Q: The target is killer suppression protein HigA, from Streptomycetaceae.

Target sequence: MDVWYADRKLRKICESEKDLRRTYGAPLAGKVGQRLRALEAAETLEDMRPPALGRCHELTGDREGCLSLHLNANWRLIFSPTEFAEDEQGGLDWSSVTSVTIEGIEDYH

Starting minibinder: GKKQKRAIKKQTNTVKRSERRVHGNGLAIEQASEKLSILEKLGINPKLAKKLKAYIKRVTAFRKKQKKKLKKYRAKLKRLQ

Folding the sequences together gives this model.
């Protein structure tokens, strides 16, 4: 899929392995890189559905409209579908999603 | 009352989600346009350039529809308040 970024600072960090490591430490940076490569390799968001790595799922509440990929026990990669169609129930049709926007890398404590 | 406060919070989240969506569409168009400009300047990857042009057109149309929805969602929130 095409992978876009919600802001220029986040884009610069995520596109630089050195900046990722400096910002998050080597273990977490490695996980972020792995997840970004998985999103890029996926044909549609449907390819990210479990049992695919990362426990990809839709968020609720104040983050409704975003999705989460697991990085470790506390950290998540947060992203949203850039464009999409609705399924018959009015929910997100994952197979319609061919591009995503990275919103942030967040600590879920 | 409590029912009205819950309705306002739900609609506030709907507006925020819609605003984030419209903003994200704009960022995608900007980033895709940057990539397309580079490909055209260098005269390379004509198939990717064509795909990016179609993508930009499609996301632009999608964003226009989302902006109309956002206007409706904001009007509903104003009426609840």
């Amino acid at each position: 899929m095409d992978v876009w970024y919600a802001d220029r600072k986040l884009r610069k960090i995520c596109e630089s392995e050195k900046d990722l490591r400096r910002t998050y430490g080597a273990p977490l940076a490695g996980k972020v890189g792995q997840r970004l490569r998985a999103l890029e390799a996926a044909e549609t968001l449907e390819d990210m559905r479990p049992p695919a790595l990362g426990r990809c799922h839709e968020l609720t509440g104040d983050r409704e409209g975003c999705l989460s990929l697991h990085l470790n026990a506390n950290w998540r990669l947060i992203f949203s579908p850039t464009e999409f169609a609705e399924d018959e129930q009015g929910g997100l049709d994952w197979s319609s999603v061919t591009s995503v926007t990275i919103e942030g890398i967040e600590d879920y404590h | 009352g409590k029912k009205q406060k819950r309705a306002i919070k739900k609609q506030t989240n709907t507006v925020k989600r819609s605003e984030r969506r419209v903003h994200g569409n704009g960022l995608a168009i900007e980033q895709a346009s940057e990539k397309l400009s580079i490909l055209e300047k260098l005269g390379i990857n004509p198939k990717l350039a064509k795909k990016l042009k179609a993508y930009i057109k499609r996301v632009t149309a999608f964003r226009k529809k989302q902006k109309k929805k956002l206007k409706k969602y904001r009007a509903k929130l104003k009426r609840l308040q």

A: All structures and binding effects discussed here are computed predictions, not laboratory measurements.

Q: The first step is V59->K in the binder. Does it bring stronger binding than the parent sequence, the best design so far?

A: No, predicted binding weakens sharply. V59, on binder helix 2, only grazes target E83, yet with lysine the binder has no reliable placement. A long, charged side chain may fit poorly here, even beside an acidic residue.

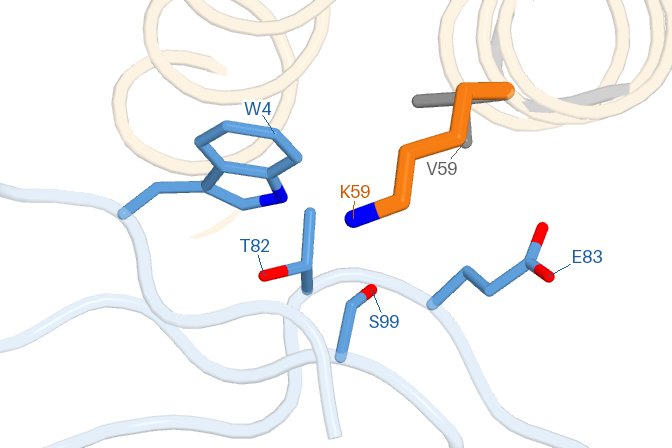
V59->K overlaid on the parent sequence's pose, with the old side chain gray, the new one orange, and target W4, T82, E83 and S99 blue. The close-ups each come from a single predicted structure, whose polar contacts are dashed; only those that persist from model to model count as bonds in the text.

Q: Is A28->W a gain, a loss or neutral for binding?

A: A large predicted loss. A28, on binder helix 1, rests against W4 in a target strand. The tryptophan variant finds no convincing bound arrangement, probably because a double ring cannot fit where a methyl group sits.

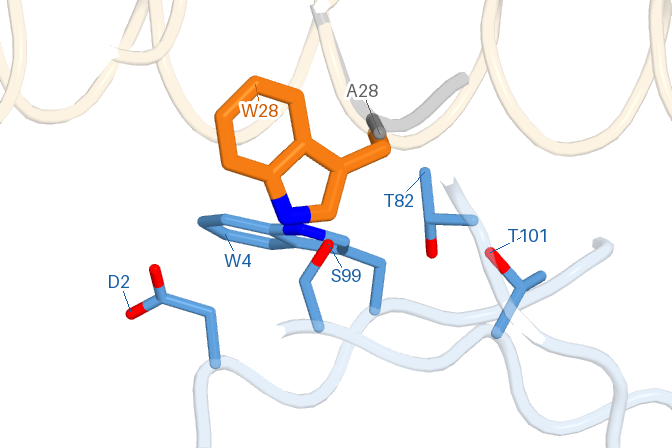
A28->W overlaid on the parent sequence's pose, with target D2, W4, T82, S99 and T101.

Q: Would you classify A28->I as affinity-enhancing, affinity-reducing or neutral?

A: Strongly affinity-reducing, in the prediction. Isoleucine still meets target W4 and also reaches T82, but binder L27 leaves target A6, and binder E34 loses its salt bridge to target R11. The branched side chain may be nudging helix 1 out of position.

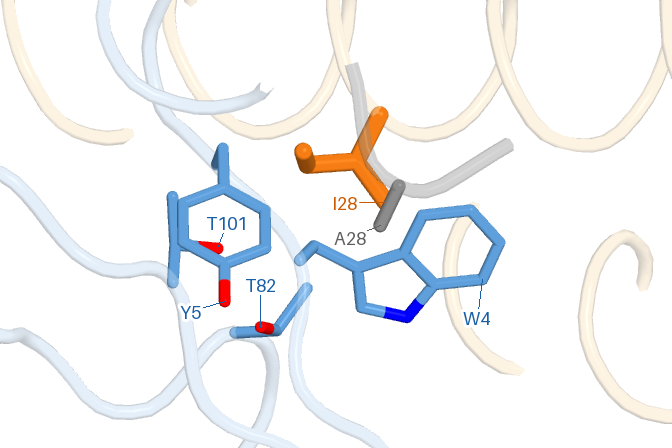
A28->I with target W4, Y5, T82 and T101.

Q: Does R17->E retain less affinity than the parent sequence?

A: No, it is expected to retain about the same, and the parent sequence stays. R17, on binder helix 1, lies against target loop residues E64 and G65 and forms a salt bridge with E64. Glutamate touches both but puts two negative charges close together, so that salt bridge seems to contribute little.

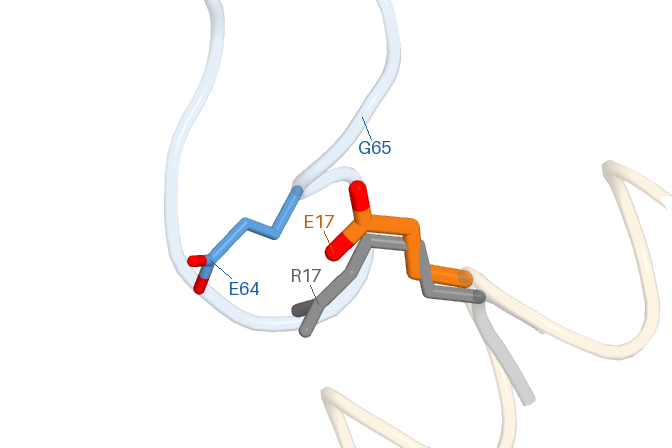
R17->E beside target E64 and G65.

Q: True or false: F62->K binds less tightly than the parent sequence.

A: True, it is predicted to bind far less tightly. F62, on binder helix 2, nestles against target loop residues E83 and F84. With lysine, no dependable complex emerges, suggesting that a flexible, charged chain cannot replace the ring's broad nonpolar surface.

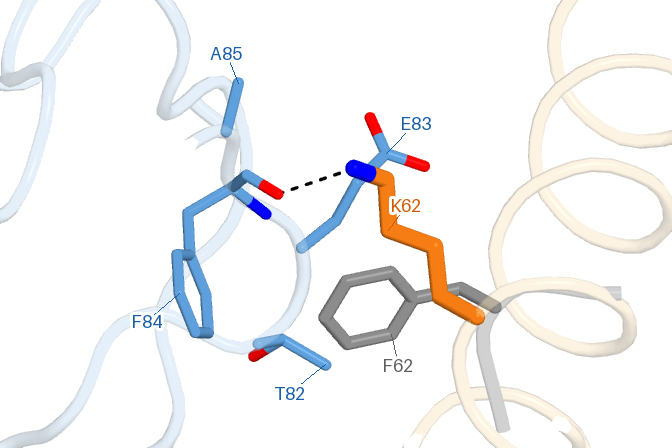
F62->K with target T82, E83, F84 and A85.

Q: Does A32->V strengthen binding?

A: No, modelled binding is much weaker. A32, a turn along binder helix 1 from A28, also touches target W4. Valine adds just two methyl groups, yet the binder's placement becomes uncertain. Space is probably tight, and valine also suits helices less well than alanine.

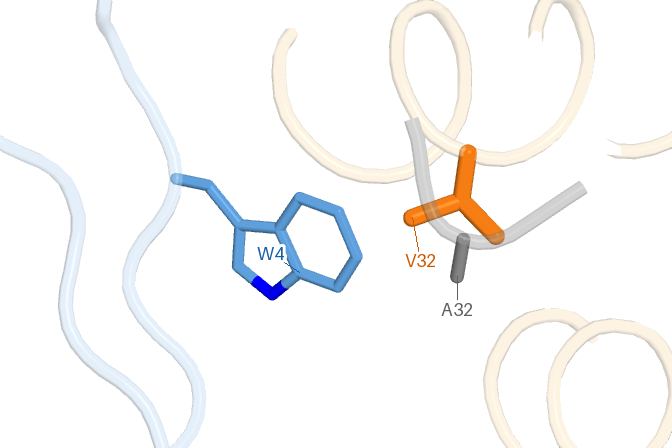
A32->V next to target W4.

Q: How would you label V59->R: gain, loss or neutral?

A: Loss, and a heavy one by prediction. The binder valine's light touch on target E83 gives way to no trustworthy docking at all. As with lysine, length or positive charge could be responsible, and these mutations cannot separate the two.

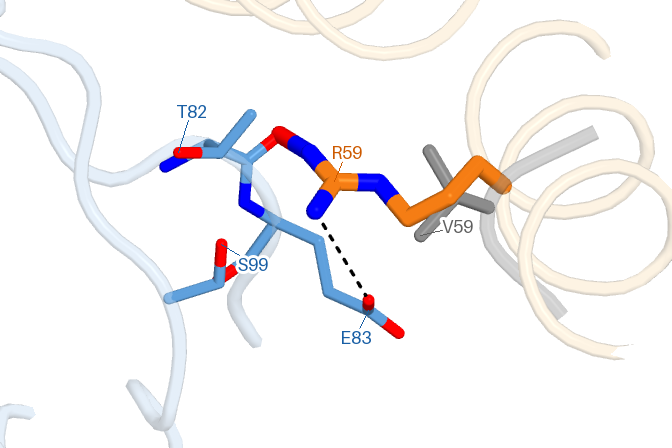
V59->R with target T82, E83 and S99.

Q: Does Y55->L enhance affinity, reduce it or leave it alone?

A: Predicted affinity is about unchanged, so tyrosine stays. Y55, on binder helix 2, lies against target W4 and S99 and hydrogen-bonds to both. Leucine gives up those bonds and contacts target D2 and W4, while binder L52 picks up target W4 and binder V59 meets target T82. The new packing may offset what is lost.

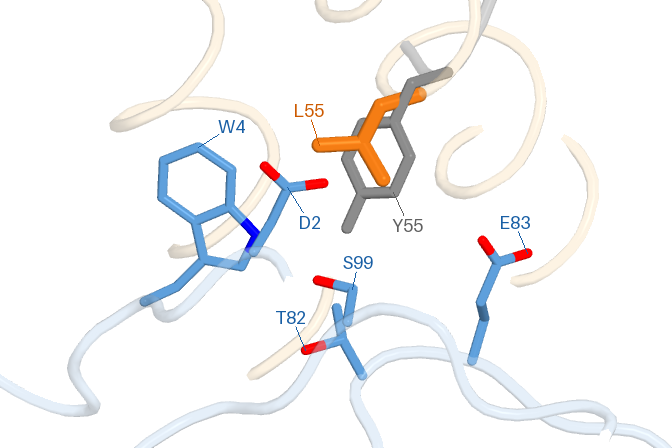
Y55->L with target D2, W4, T82, E83 and S99.

Q: Does Y55->F hold less affinity than the parent sequence?

A: Yes, its computed affinity is lower. Phenylalanine still sits against target W4 and S99 but lacks the hydroxyl for hydrogen bonding. Unlike leucine, it brings no new contacts elsewhere, which may be why losing the bonds is costly here.

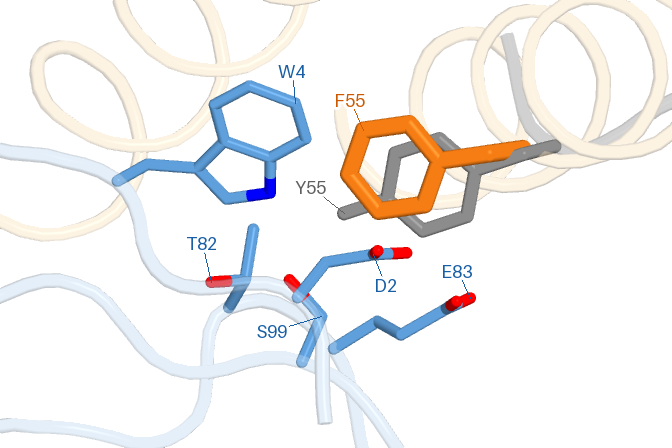
Y55->F with target D2, W4, T82, E83 and S99.

Q: True or false: L27->Y loosens the binder's hold.

A: True, and by a wide predicted margin. L27, on binder helix 1, touches target A6, whereas tyrosine lies along target D7, R8 and R11, hydrogen-bonding to R11. Binder N13 gains contact with target D62, and binder R17 and R21 gain hydrogen bonds to the target backbone, though R17 slips off target G65. These contacts do not readily explain the drop, although leaving A6 may matter.

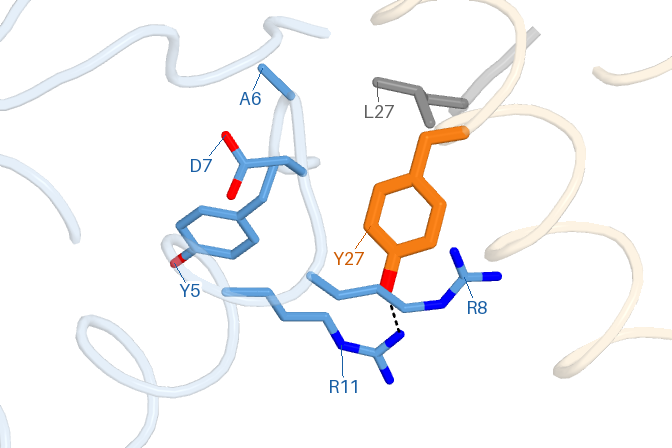
L27->Y with target Y5, A6, D7, R8 and R11.

Q: Does R20->T produce stronger binding than the parent sequence?

A: No, binding is predicted to weaken. R20, on binder helix 1, hydrogen-bonds to the backbone of target E64, despite the like charge of target R63 nearby. Threonine only brushes target E103, and binder R17 loses contact with target G65. Arginine's reach seems worth any repulsion.

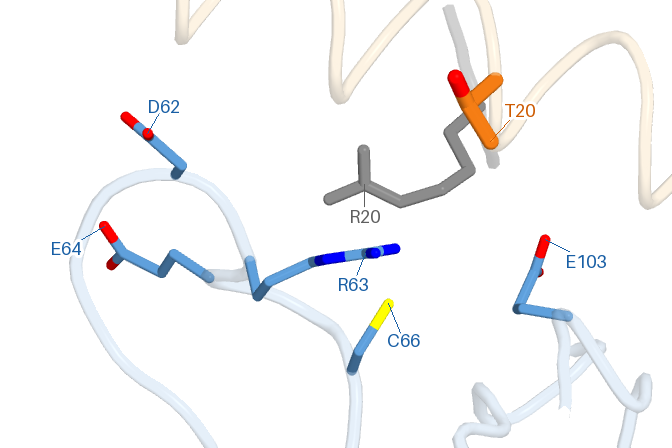
R20->T with target D62, R63, E64, C66 and E103.

Q: Gain, loss or neutral for A28->H?

A: A large modelled loss. Where the binder's alanine fits against target W4, histidine leaves no credible bound position. Tryptophan, isoleucine and histidine differ in chemistry but are all larger than alanine, which points to size as the problem.

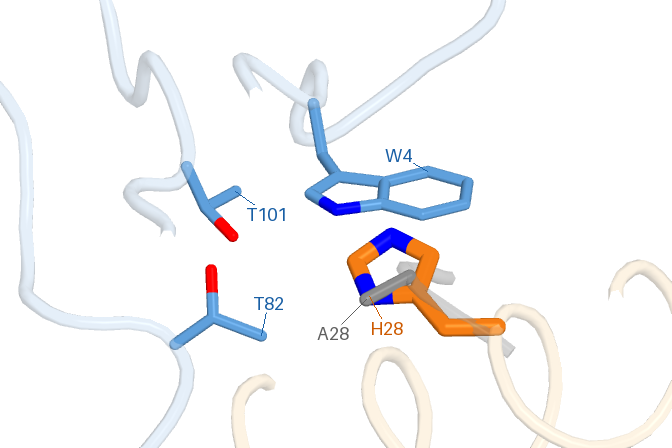
A28->H with target W4, T82 and T101.

Q: Is A32->F affinity-enhancing, affinity-reducing or neutral?

A: It is predicted to be severely affinity-reducing. The binder's alanine touches target W4, but with phenylalanine no well-defined complex forms. Together with the valine result, this suggests there is too little room for the two aromatic side chains to stack.

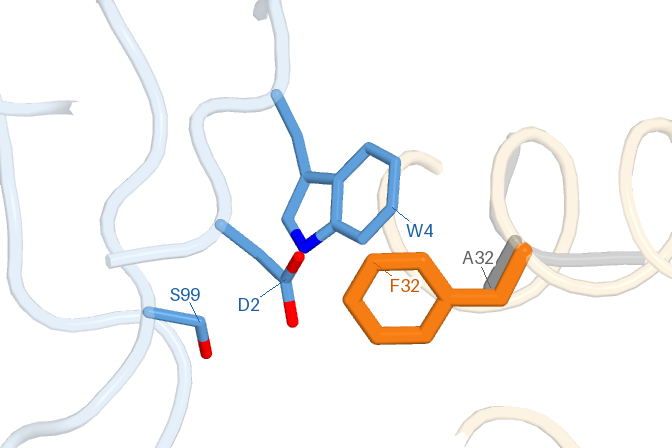
A32->F overlaid on the parent sequence's pose, with target D2, W4 and S99.

Q: Does R21->Y retain less affinity than the parent sequence?

A: No, it is predicted to hold more, and Y21 enters the parent sequence. On binder helix 1, arginine contacts target F84. Tyrosine keeps that contact and adds target G65 and P81. An aromatic ring plausibly covers this largely nonpolar patch better than a charged chain does.

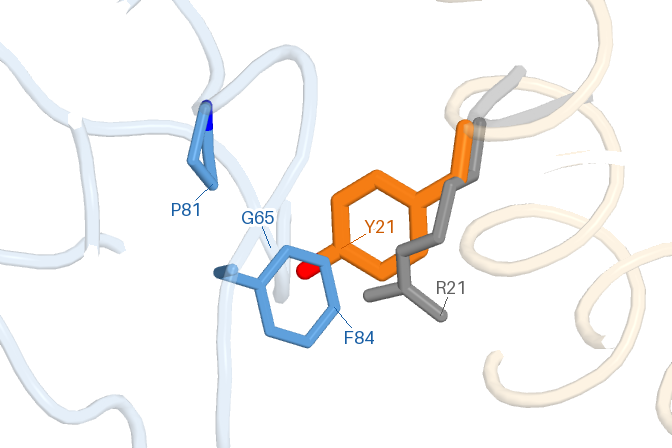
R21->Y with target G65, P81 and F84.

Q: True or false: adding K51->R makes that parent sequence bind less tightly.

A: False; modelled binding is tighter, and this mutation is carried forward too. K51, on binder helix 2, has no lasting partner on the target, while arginine forms a salt bridge with target strand residue D2. Its longer reach and forked, charged tip probably engage the carboxylate more easily.

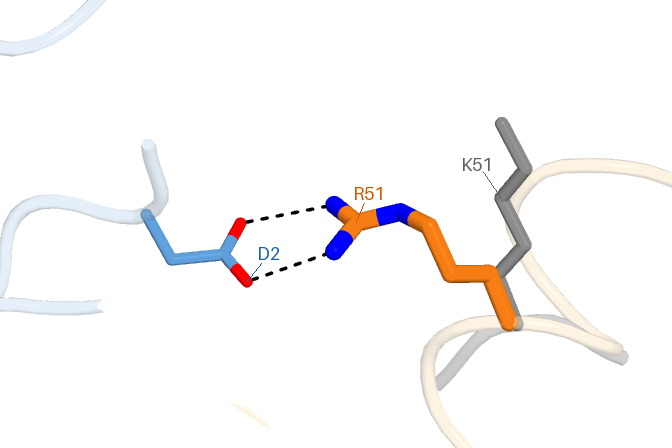
K51->R beside target D2.

Q: Does L27->M give stronger binding than the parent sequence carrying R21->Y + K51->R?

A: Yes, stronger binding is predicted, and M27 is kept. Methionine preserves leucine's contact with target A6 and extends to R8 on a target helix. Binder H23 now touches target A6, binder E30 forms a salt bridge with target R8, and binder Q31 meets target R11, though binder Y21 loses its packing against target G65. A flexible, unbranched chain may let helix 1 settle in a way that tyrosine's rigid ring does not.

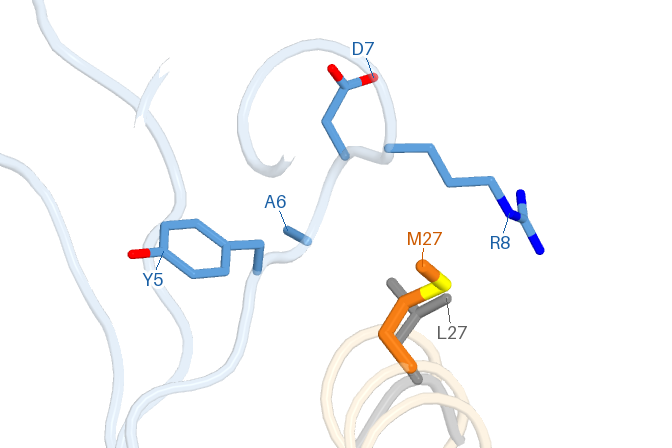
L27->M with target Y5, A6, D7 and R8.

Q: Which design ranks highest overall?

A: The one with R21->Y + K51->R + L27->M. Its predicted binding is far better than the starting binder's, and its interface is modelled with confidence.

Its sequence: GKKQKRAIKKQTNTVKRSERYVHGNGMAIEQASEKLSILEKLGINPKLAKRLKAYIKRVTAFRKKQKKKLKKYRAKLKRLQ

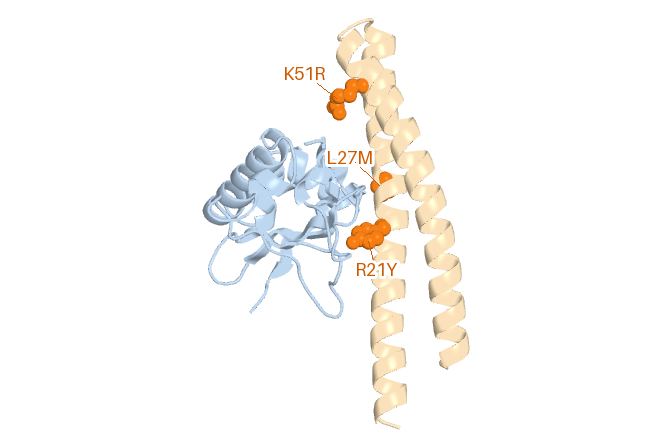
The whole final complex, with the target pale blue, the binder pale orange, and the side chains from R21->Y + K51->R + L27->M as orange spheres.

Q: What does this target want from a binder?

A: The predictions favor a close fit around target W4, with alanines at binder positions 28 and 32 and a hydrogen-bonding tyrosine at 55, where leucine does about as well. Around target F84, they favor aromatic rings, binder Y21 and F62, with a compact valine at 59. They also favor a flexible methionine at binder position 27, spanning target A6 and R8, and arginines at binder positions 51 and 20, reaching target D2 and the E64 backbone respectively. Binder position 17 tolerates a charge reversal.

On the binder, the predictions argue against larger side chains at 28 or 32, long positive ones at 59, lysine at 62, phenylalanine at 55, tyrosine at 27 and threonine at 20. Extra contacts alone do not ensure better predicted binding, so each side chain's size and shape should suit its site.